Mutations in a nanobody designed against an HPr domain-containing protein

The target was an HPr domain-containing protein from Eubacteriales, or possibly one domain of it, with the sequence: MPEAVAEELCVKFRNIDEIQGFAKAVNQFDGDVDLKQGRITIDAKSLLGICSMNIEEEMELQVFNGDAEELKELIKKFLV

The starting nanobody, numbered sequentially and not by an antibody scheme, was: QVQLVESGGGLVQAGGSLRLSCAASGFTSGLSAIRWYRQAPGKEREWVAAIRWSDGHKYYADSVKGRFTISRDNAKNTVYLQMNSLKPEDTAVYYCNVVRITPDGDLSDYWGQGTQVTVSA

Computed backbone of the complex, before any changes:
């Protein structure tokens, strides 16, 4: 599985409505997407996973399968 | 019904310590993390610390790192915020918060009523 997505993608959420909107958008994407924060990695499609992290800070986004440009368009409004 | 009750606030002199408690009840599933926030008069609510429910991983705001410690007890129904080396700037109402995923897949947040912490110079 390719480790290095060449893009430096980060997301940030202002409130829980944004988290819900983000998860809905990512779930439209046919590929594997992770969010990372320090040593913690979770499935970006999982609301429980996202909310278990520090939602007050940025999270790094990693795409492993699928078209990264398609994903960026789907989540454009959450990108930092 | 999810309920959060904070306690342990009070008046303390600068340099002192307080231990806040957040007693949580009514949870069956869907817990993500328990968070502490604070709000001083005329200020926006500010995040302070969080503890991840699944593994106990702890997060702190830069303004409190090294002074505050979040923890939970063996009963798993109570989260603590140990506040050491308190400063007048820490004066605020302290709230605990949880975000729950309902069975319908929606996010819902719950807040306690708050506990006042006053730090005198």
């Amino acid at each position: 599985m390719p480790e290095a997505v060449a893009e430096e993608l980060c997301v940030k959420f202002r409130n829980i409505d944004e988290i819900q909107g983000f998860a809905k958008a990512v779930n439209q994407f046919d590929g594997d997407v992770d969010l990372k924060q320090g040593r913690i990695t979770i499935d970006a499609k999982s609301l429980l996973g996202i909310c278990s992290m520090n939602i007050e800070e940025e999270m790094e986004l990693q795409v492993f399968n699928g078209d990264a440009e398609e994903l960026k368009e789907l989540i454009k409004k959450f990108l930092v | 019904q999810v309920q959060l009750v904070e306690s342990g606030g009070g008046l303390v002199q600068a340099g002192g310590s307080l231990r806040l408690s957040c007693a949580a009840s009514g949870f069956t599933s869907g817990l993500s993390a328990i968070r502490w926030y604070r709000q001083a008069p005329g200020k926006e609510r500010e995040w302070v610390a969080a503890i991840r429910w699944s593994d106990g991983h702890k997060y702190y705001a830069d303004s409190v790192k090294g002074r505050f410690t979040i923890s939970r007890d063996n009963a798993k129904n109570t989260v603590y915020l140990q506040m050491n080396s308190l400063k007048p700037e820490d004066t605020a109402v302290y709230y605990c918060n949880v975000v729950r995923i309902t069975p319908d897949g929606d996010l819902s947040d719950y807040w306690g009523q708050g506990t006042q912490v006053t730090v005198s110079a």

All structures were computed, and the effect of each mutation was judged from a prediction of the interface, not from measurement.

The first mutant carried Y59E in CDR2, where the binder's Tyr59 lay against the target loop residues Met53 and Asn54. Predicted affinity decreased, and no reliable binding pose emerged. A charged glutamate was probably a poor substitute for the ring that had covered this loop, and the starting design remained the baseline.

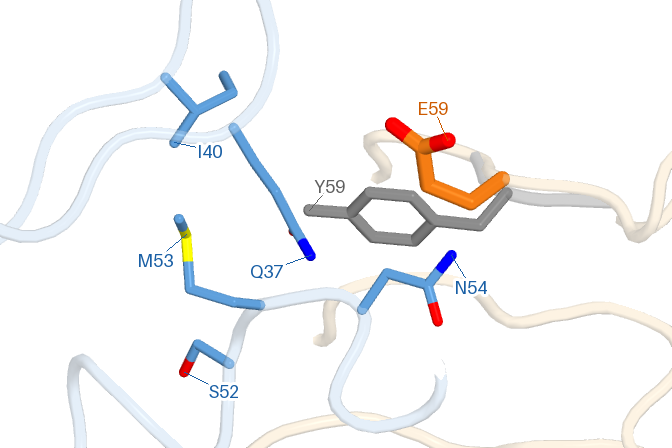
Y59E near target Ile40, Met53 and Asn54, with the old side chain in gray, the new one in orange and the target's residues in blue. These views use one predicted model apiece and draw its polar contacts as dashes; the description keeps to bonds found in a majority of the models.

The second mutant combined Y59Q, replacing the same ring, with L31W in CDR1, where leucine had only grazed the target's Leu48. It too lost predicted affinity and could not be placed with confidence. An uncharged residue at position 59 thus brought no rescue here, although the bulky tryptophan may have been responsible.

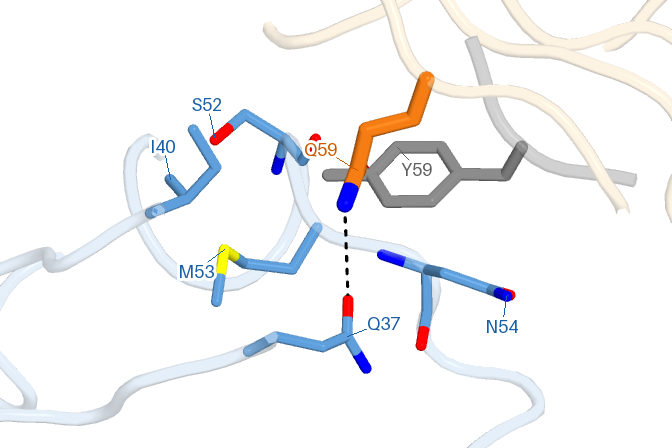
Y59Q beside target Ile40, Ser52, Met53 and Asn54.

S32E altered a CDR1 serine that sat against target Cys51 and Ser52 and hydrogen-bonded to the Cys51 backbone. Predicted affinity fell sharply. The pose was uncertain, but a site so close to the target's main chain plausibly had little room for a long, charged side chain.

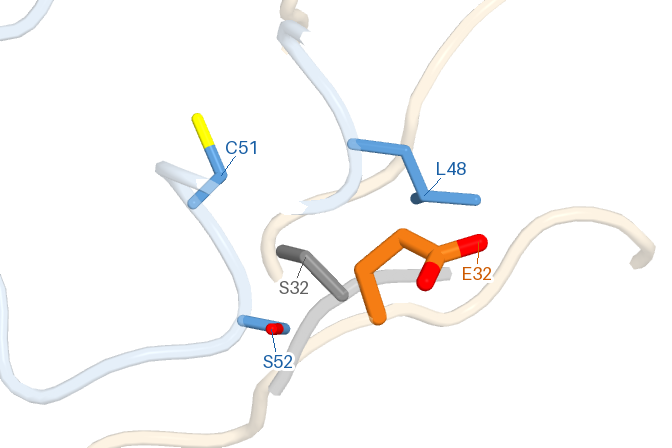
S32E, overlaid on the earlier pose, with target Leu48, Cys51 and Ser52.

In CDR3, L107K replaced a leucine nestled among the target's helical residues Ile16, Ile19, Gln20, Leu47 and Cys51, with its backbone hydrogen-bonded to Gln20. A large decrease in predicted affinity followed, without a dependable model of the complex. Lysine would have brought a charge into a mostly hydrophobic patch, which probably could not repay the cost of stripping away its water.

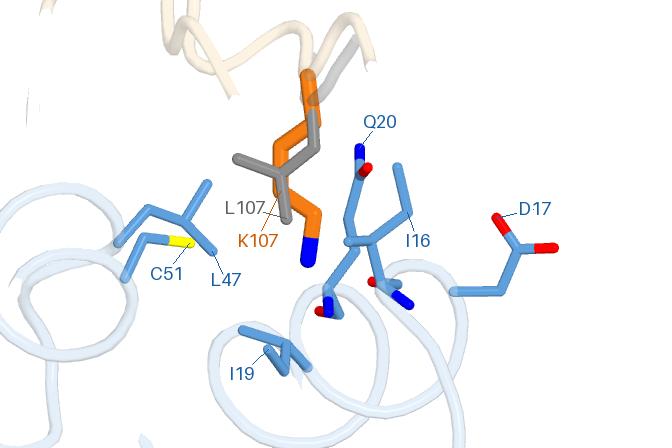
L107K, overlaid on the earlier pose, among target Ile16, Ile19, Gln20, Leu47 and Cys51.

V99I added a methyl group to a CDR3 valine that touched target Ile16 and Cys51. Predicted affinity increased, and this mutant became the baseline. Ile99 kept the same partners, so the gain may have come from filling the space beside them more completely while remaining branched and nonpolar.

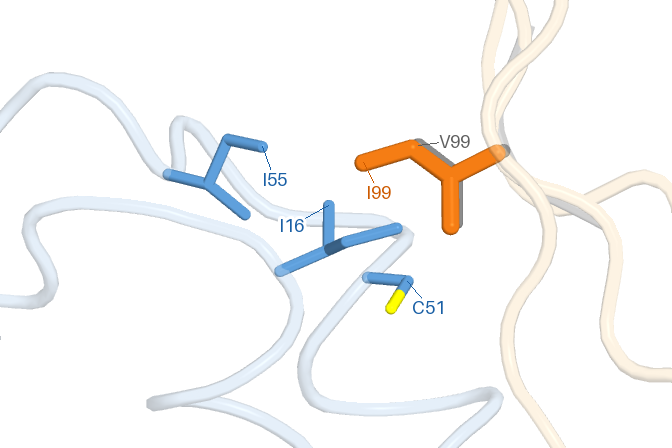
V99I with target Ile16, Cys51 and Ile55.

S54G removed the side chain of a CDR2 serine that had no consistent contact with the target. Predicted affinity was essentially unchanged, and the mutation was not retained. Glycine was similarly unengaged, as expected of a position outside the interface.

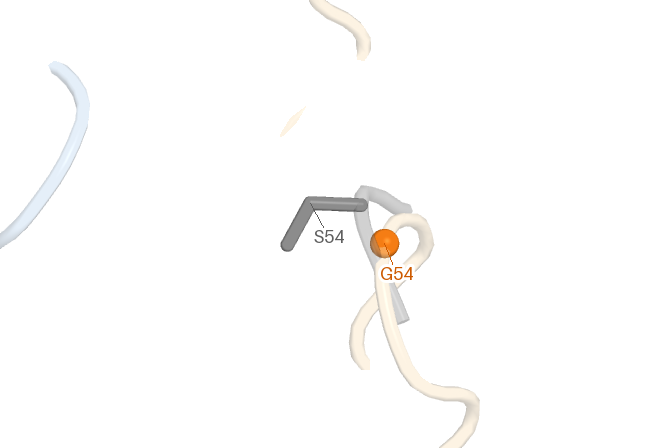
S54G, with no target residue near enough to be shown.

D106K reversed the charge of a CDR3 aspartate that, in this baseline, only brushed target Gln20. The reversal made little difference to predicted affinity and was set aside. Lysine made the same marginal contact, suggesting that charge mattered little there.

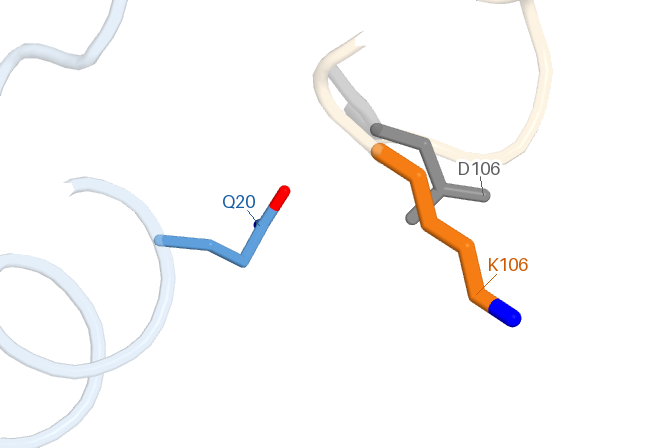
D106K next to target Gln20.

A33V and Y59S were introduced together. The binder's Ala33, in CDR1, had rested on target Ser52, and its Tyr59 on target Met53 and Asn54. Predicted affinity held steady, and the baseline was kept. Val33 reached target Ser52 and Met53, while Ser59 hydrogen-bonded to target Asn54 and Glu57. The binder's Arg35 exchanged its contacts with target Cys51 and Ile55 for a salt bridge to Glu56, and its Arg52 gained hydrogen bonding to target Gln37. These interactions may have offset the missing ring, though the effects of the two mutations could not be separated.

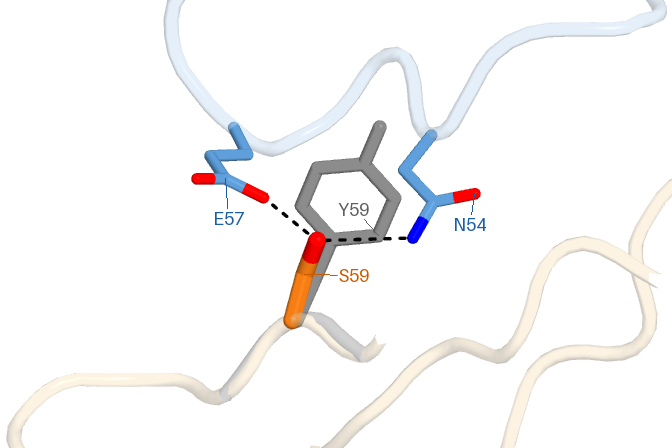
Y59S with target Asn54 and Glu57, the earlier binder overlaid on the new pose.

Y59D then replaced the tyrosine on target Met53 and Asn54 with a short acidic residue. This lowered predicted affinity. Asp59 scarcely reached Asn54, and the binder's Arg52 lost its hydrogen bond to the target's Ser52. As with glutamate, the ring's packing had apparently been surrendered for little in return.

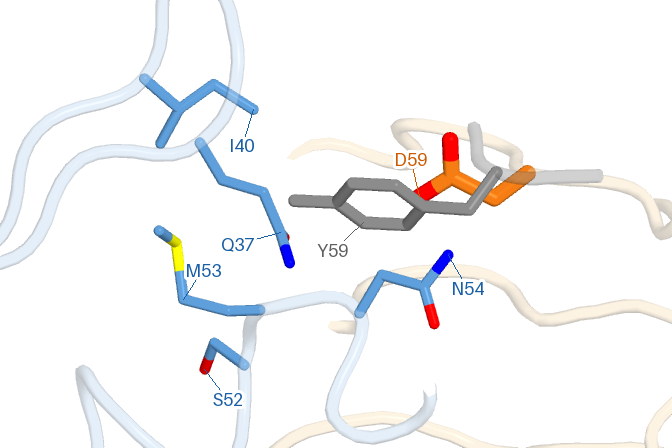
Y59D near target Ile40, Ser52, Met53 and Asn54.

R52N shortened that CDR2 arginine, which had lain against target Ile40 and Ser52 and hydrogen-bonded to the latter. Predicted affinity rose, and R52N joined V99I in the baseline. The new Asn52 contacted target Leu48. The binder's framework residue Trp47 gained packing against target Ile40 and a hydrogen bond to the target's Ser52 backbone, and its Ala33 reached target Cys51, while its Ser32 let go of target Cys51 and Ser52. The smaller residue seemed to let this face of the nanobody settle differently.

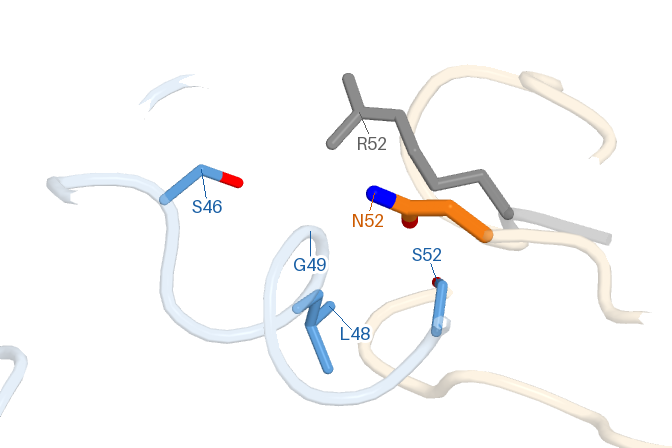
R52N with target Ser46, Leu48, Gly49 and Ser52, the earlier binder overlaid on the new pose.

The next mutant paired R35V with D106L. In the baseline, Arg35 of CDR1 hydrogen-bonded to the target's Cys51 backbone and leaned on its Ile55, while the binder's Asp106 hydrogen-bonded to target Gln20. No appreciable change in predicted affinity resulted, and neither mutation was kept. Val35 met target Ser52, Leu106 hardly touched Gln20, and the binder's Tyr37 lost its hold on target Glu56. Either the lost interactions contributed little or the new packing compensated for them.

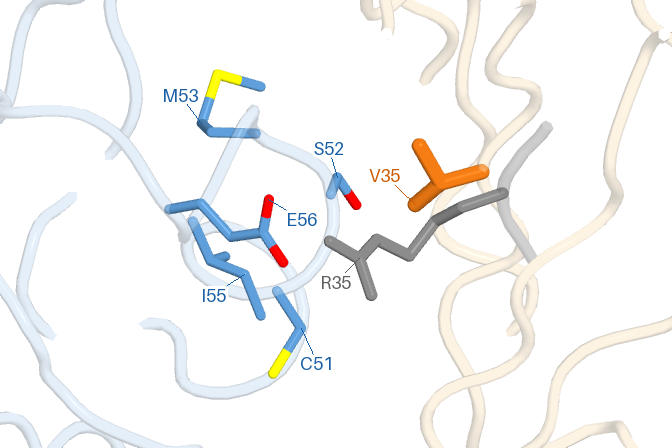
R35V with target Cys51, Ser52, Ile55 and Glu56.

S32A removed the hydroxyl from the binder's Ser32, which by now only skimmed target Leu48. Predicted affinity decreased greatly. Ala32 touched target Cys51, and the binder's Arg35 traded its hydrogen bond to the Cys51 backbone for a salt bridge with target Glu56. In CDR3, Ile101 and Leu107 lost packing against target Leu47 and Gln20, respectively, and the framework's Glu44 approached the like-charged target Glu57. Such scattered changes suggested that serine helped set how the binder sat on the target.

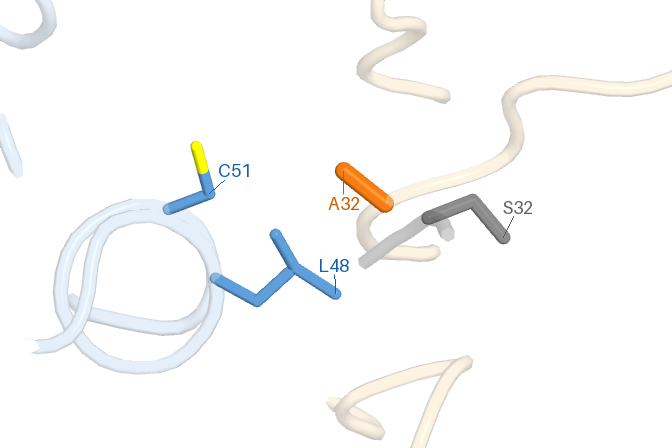
S32A beside target Leu48 and Cys51.

S32I changed the same serine near target Leu48 and was combined with D109Y, at a CDR3 aspartate that rested on target Ile16. The pair caused a steep drop in predicted affinity and left the pose unresolved. The other results at position 32 made isoleucine a plausible cause, but the tyrosine was not tested alone.

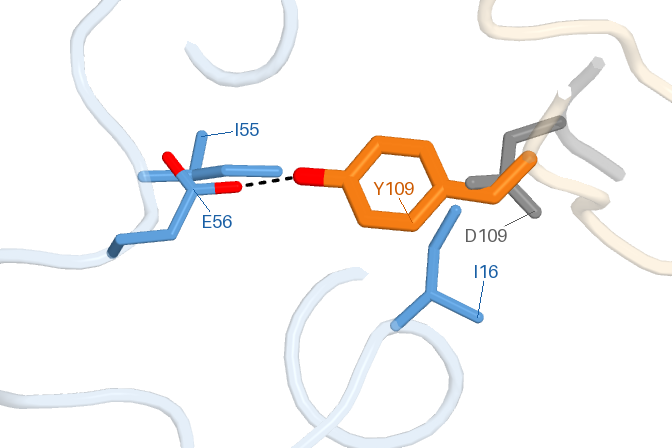
D109Y with target Ile16, Ile55 and Glu56.

N52F put an aromatic ring in place of the binder's asparagine beside target Leu48. Predicted affinity was much reduced, and no trustworthy pose was obtained. Phenylalanine may have been too bulky or too nonpolar for the arrangement adopted with asparagine.

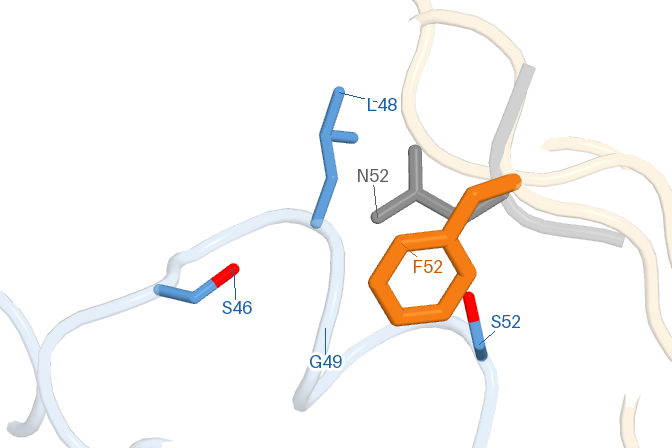
N52F, overlaid on the earlier pose, with target Ser46, Leu48, Gly49 and Ser52.

With S32D, a short carboxylate side chain replaced the binder's serine at the edge of target Leu48. The decrease in predicted affinity was again large. Asp32 made the same faint contact, and the binder's Tyr59 parted from target Met53. These modest changes did not explain the size of the effect.

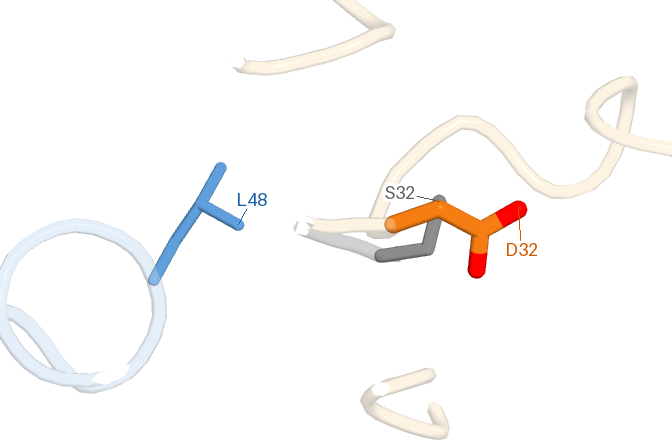
S32D next to target Leu48.

N52L exchanged the binder's asparagine against target Leu48 for a hydrophobic residue of similar size. Predicted affinity dropped markedly. Leucine still touched Leu48, but the binder's Trp47 lost its hydrogen bond to the target's Ser52 backbone, and its Tyr59 and Leu107 lost packing against target Met53 and Gln20, respectively. Size alone therefore seemed insufficient to explain asparagine's advantage, and its polar amide probably mattered as well.

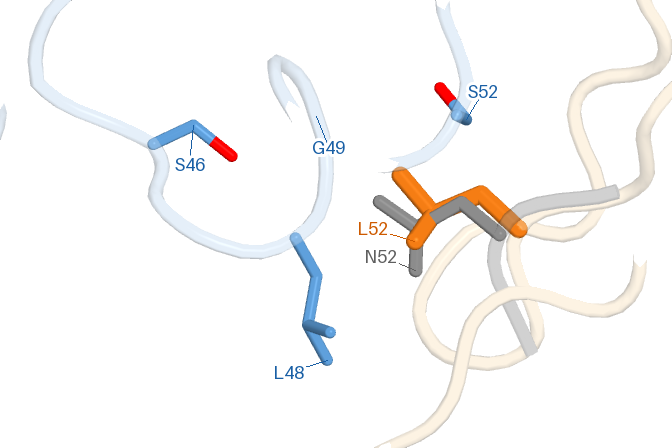
N52L with target Ser46, Leu48, Gly49 and Ser52.

N52F was also combined with I99Y, changing binder residues that in the baseline touched target Leu48 and Cys51, respectively. This mutant fell far below the baseline in predicted affinity. The pose shifted, bringing Phe52 onto target Ser52, Met53 and Asn54, and Tyr99 onto target Ile16, Ile19 and Ile55. The binder's Ser32 regained its hydrogen bond to the target's Cys51 backbone, but its Ala33 and Arg35 lost their contacts with that residue. Since N52F alone had been very costly, the tyrosine's own effect remained unknown.

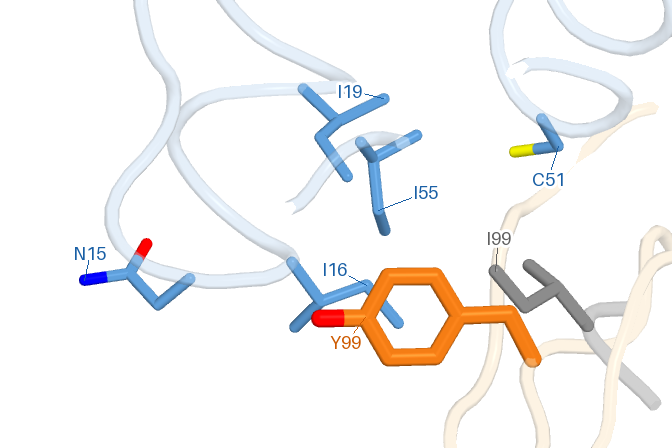
I99Y among target Ile16, Ile19, Cys51 and Ile55.

D106K and D109M together removed two acidic side chains from CDR3, where Asp106 had hydrogen-bonded to target Gln20 and Asp109 had lain on target Ile16. Predicted affinity increased, and both mutations were adopted. Lys106 only grazed Gln20, while Met109 kept the contact with Ile16, a nonpolar partner likely to suit methionine better than aspartate. D106K alone had been neutral, which pointed to D109M, although that test had used an earlier baseline.

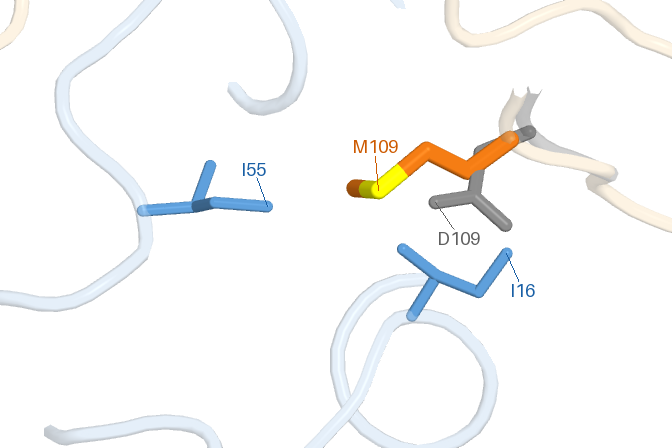
D109M with target Ile16 and Ile55.

The best design overall thus carried R52N, V99I, D106K and D109M. Its interface was modelled with confidence, and its predicted affinity was far higher than that of the starting nanobody. Its sequence was: QVQLVESGGGLVQAGGSLRLSCAASGFTSGLSAIRWYRQAPGKEREWVAAINWSDGHKYYADSVKGRFTISRDNAKNTVYLQMNSLKPEDTAVYYCNVIRITPDGKLSMYWGQGTQVTVSA

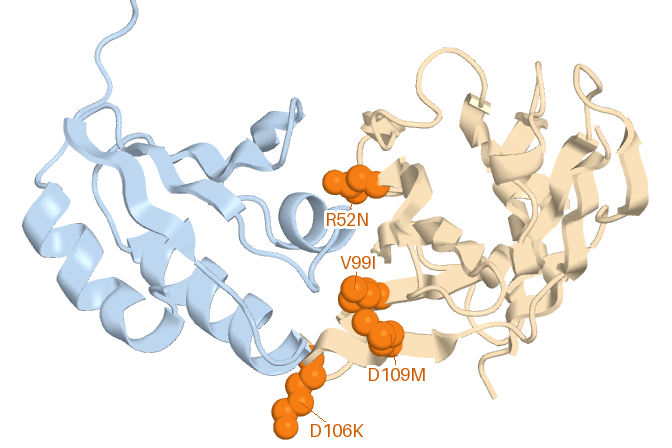
The final complex, with the target in pale blue, the binder in pale orange and the side chains that differ from the start as orange spheres.

Taken together, the predictions favored aliphatic CDR3 side chains against the target's helical patch of Ile16, Ile19, Leu47, Leu48 and Cys51. The binder's Leu107 lay at the center, accompanied by Ile99, Met109 and the unmutated Ile101, and placing lysine at position 107 was heavily penalized. Target Gln20 was held by the backbone of the binder's Gly105 and Leu107, which may explain why the side chain at position 106 could vary.

Around the target's Ser52 and the following loop, the predictions favored a compact, polar asparagine at binder position 52, with Trp47 and Tyr59 providing aromatic cover for target Ile40 and Met53. The binder's Arg35 and Tyr37 added hydrogen bonds, although one double mutant did without them at no evident cost. Serine was preferred at binder position 32 despite its slight direct contact, since every mutant that replaced it lost much predicted affinity. The other changes to avoid in the binder were leucine or phenylalanine at position 52 and an acidic residue in place of Tyr59.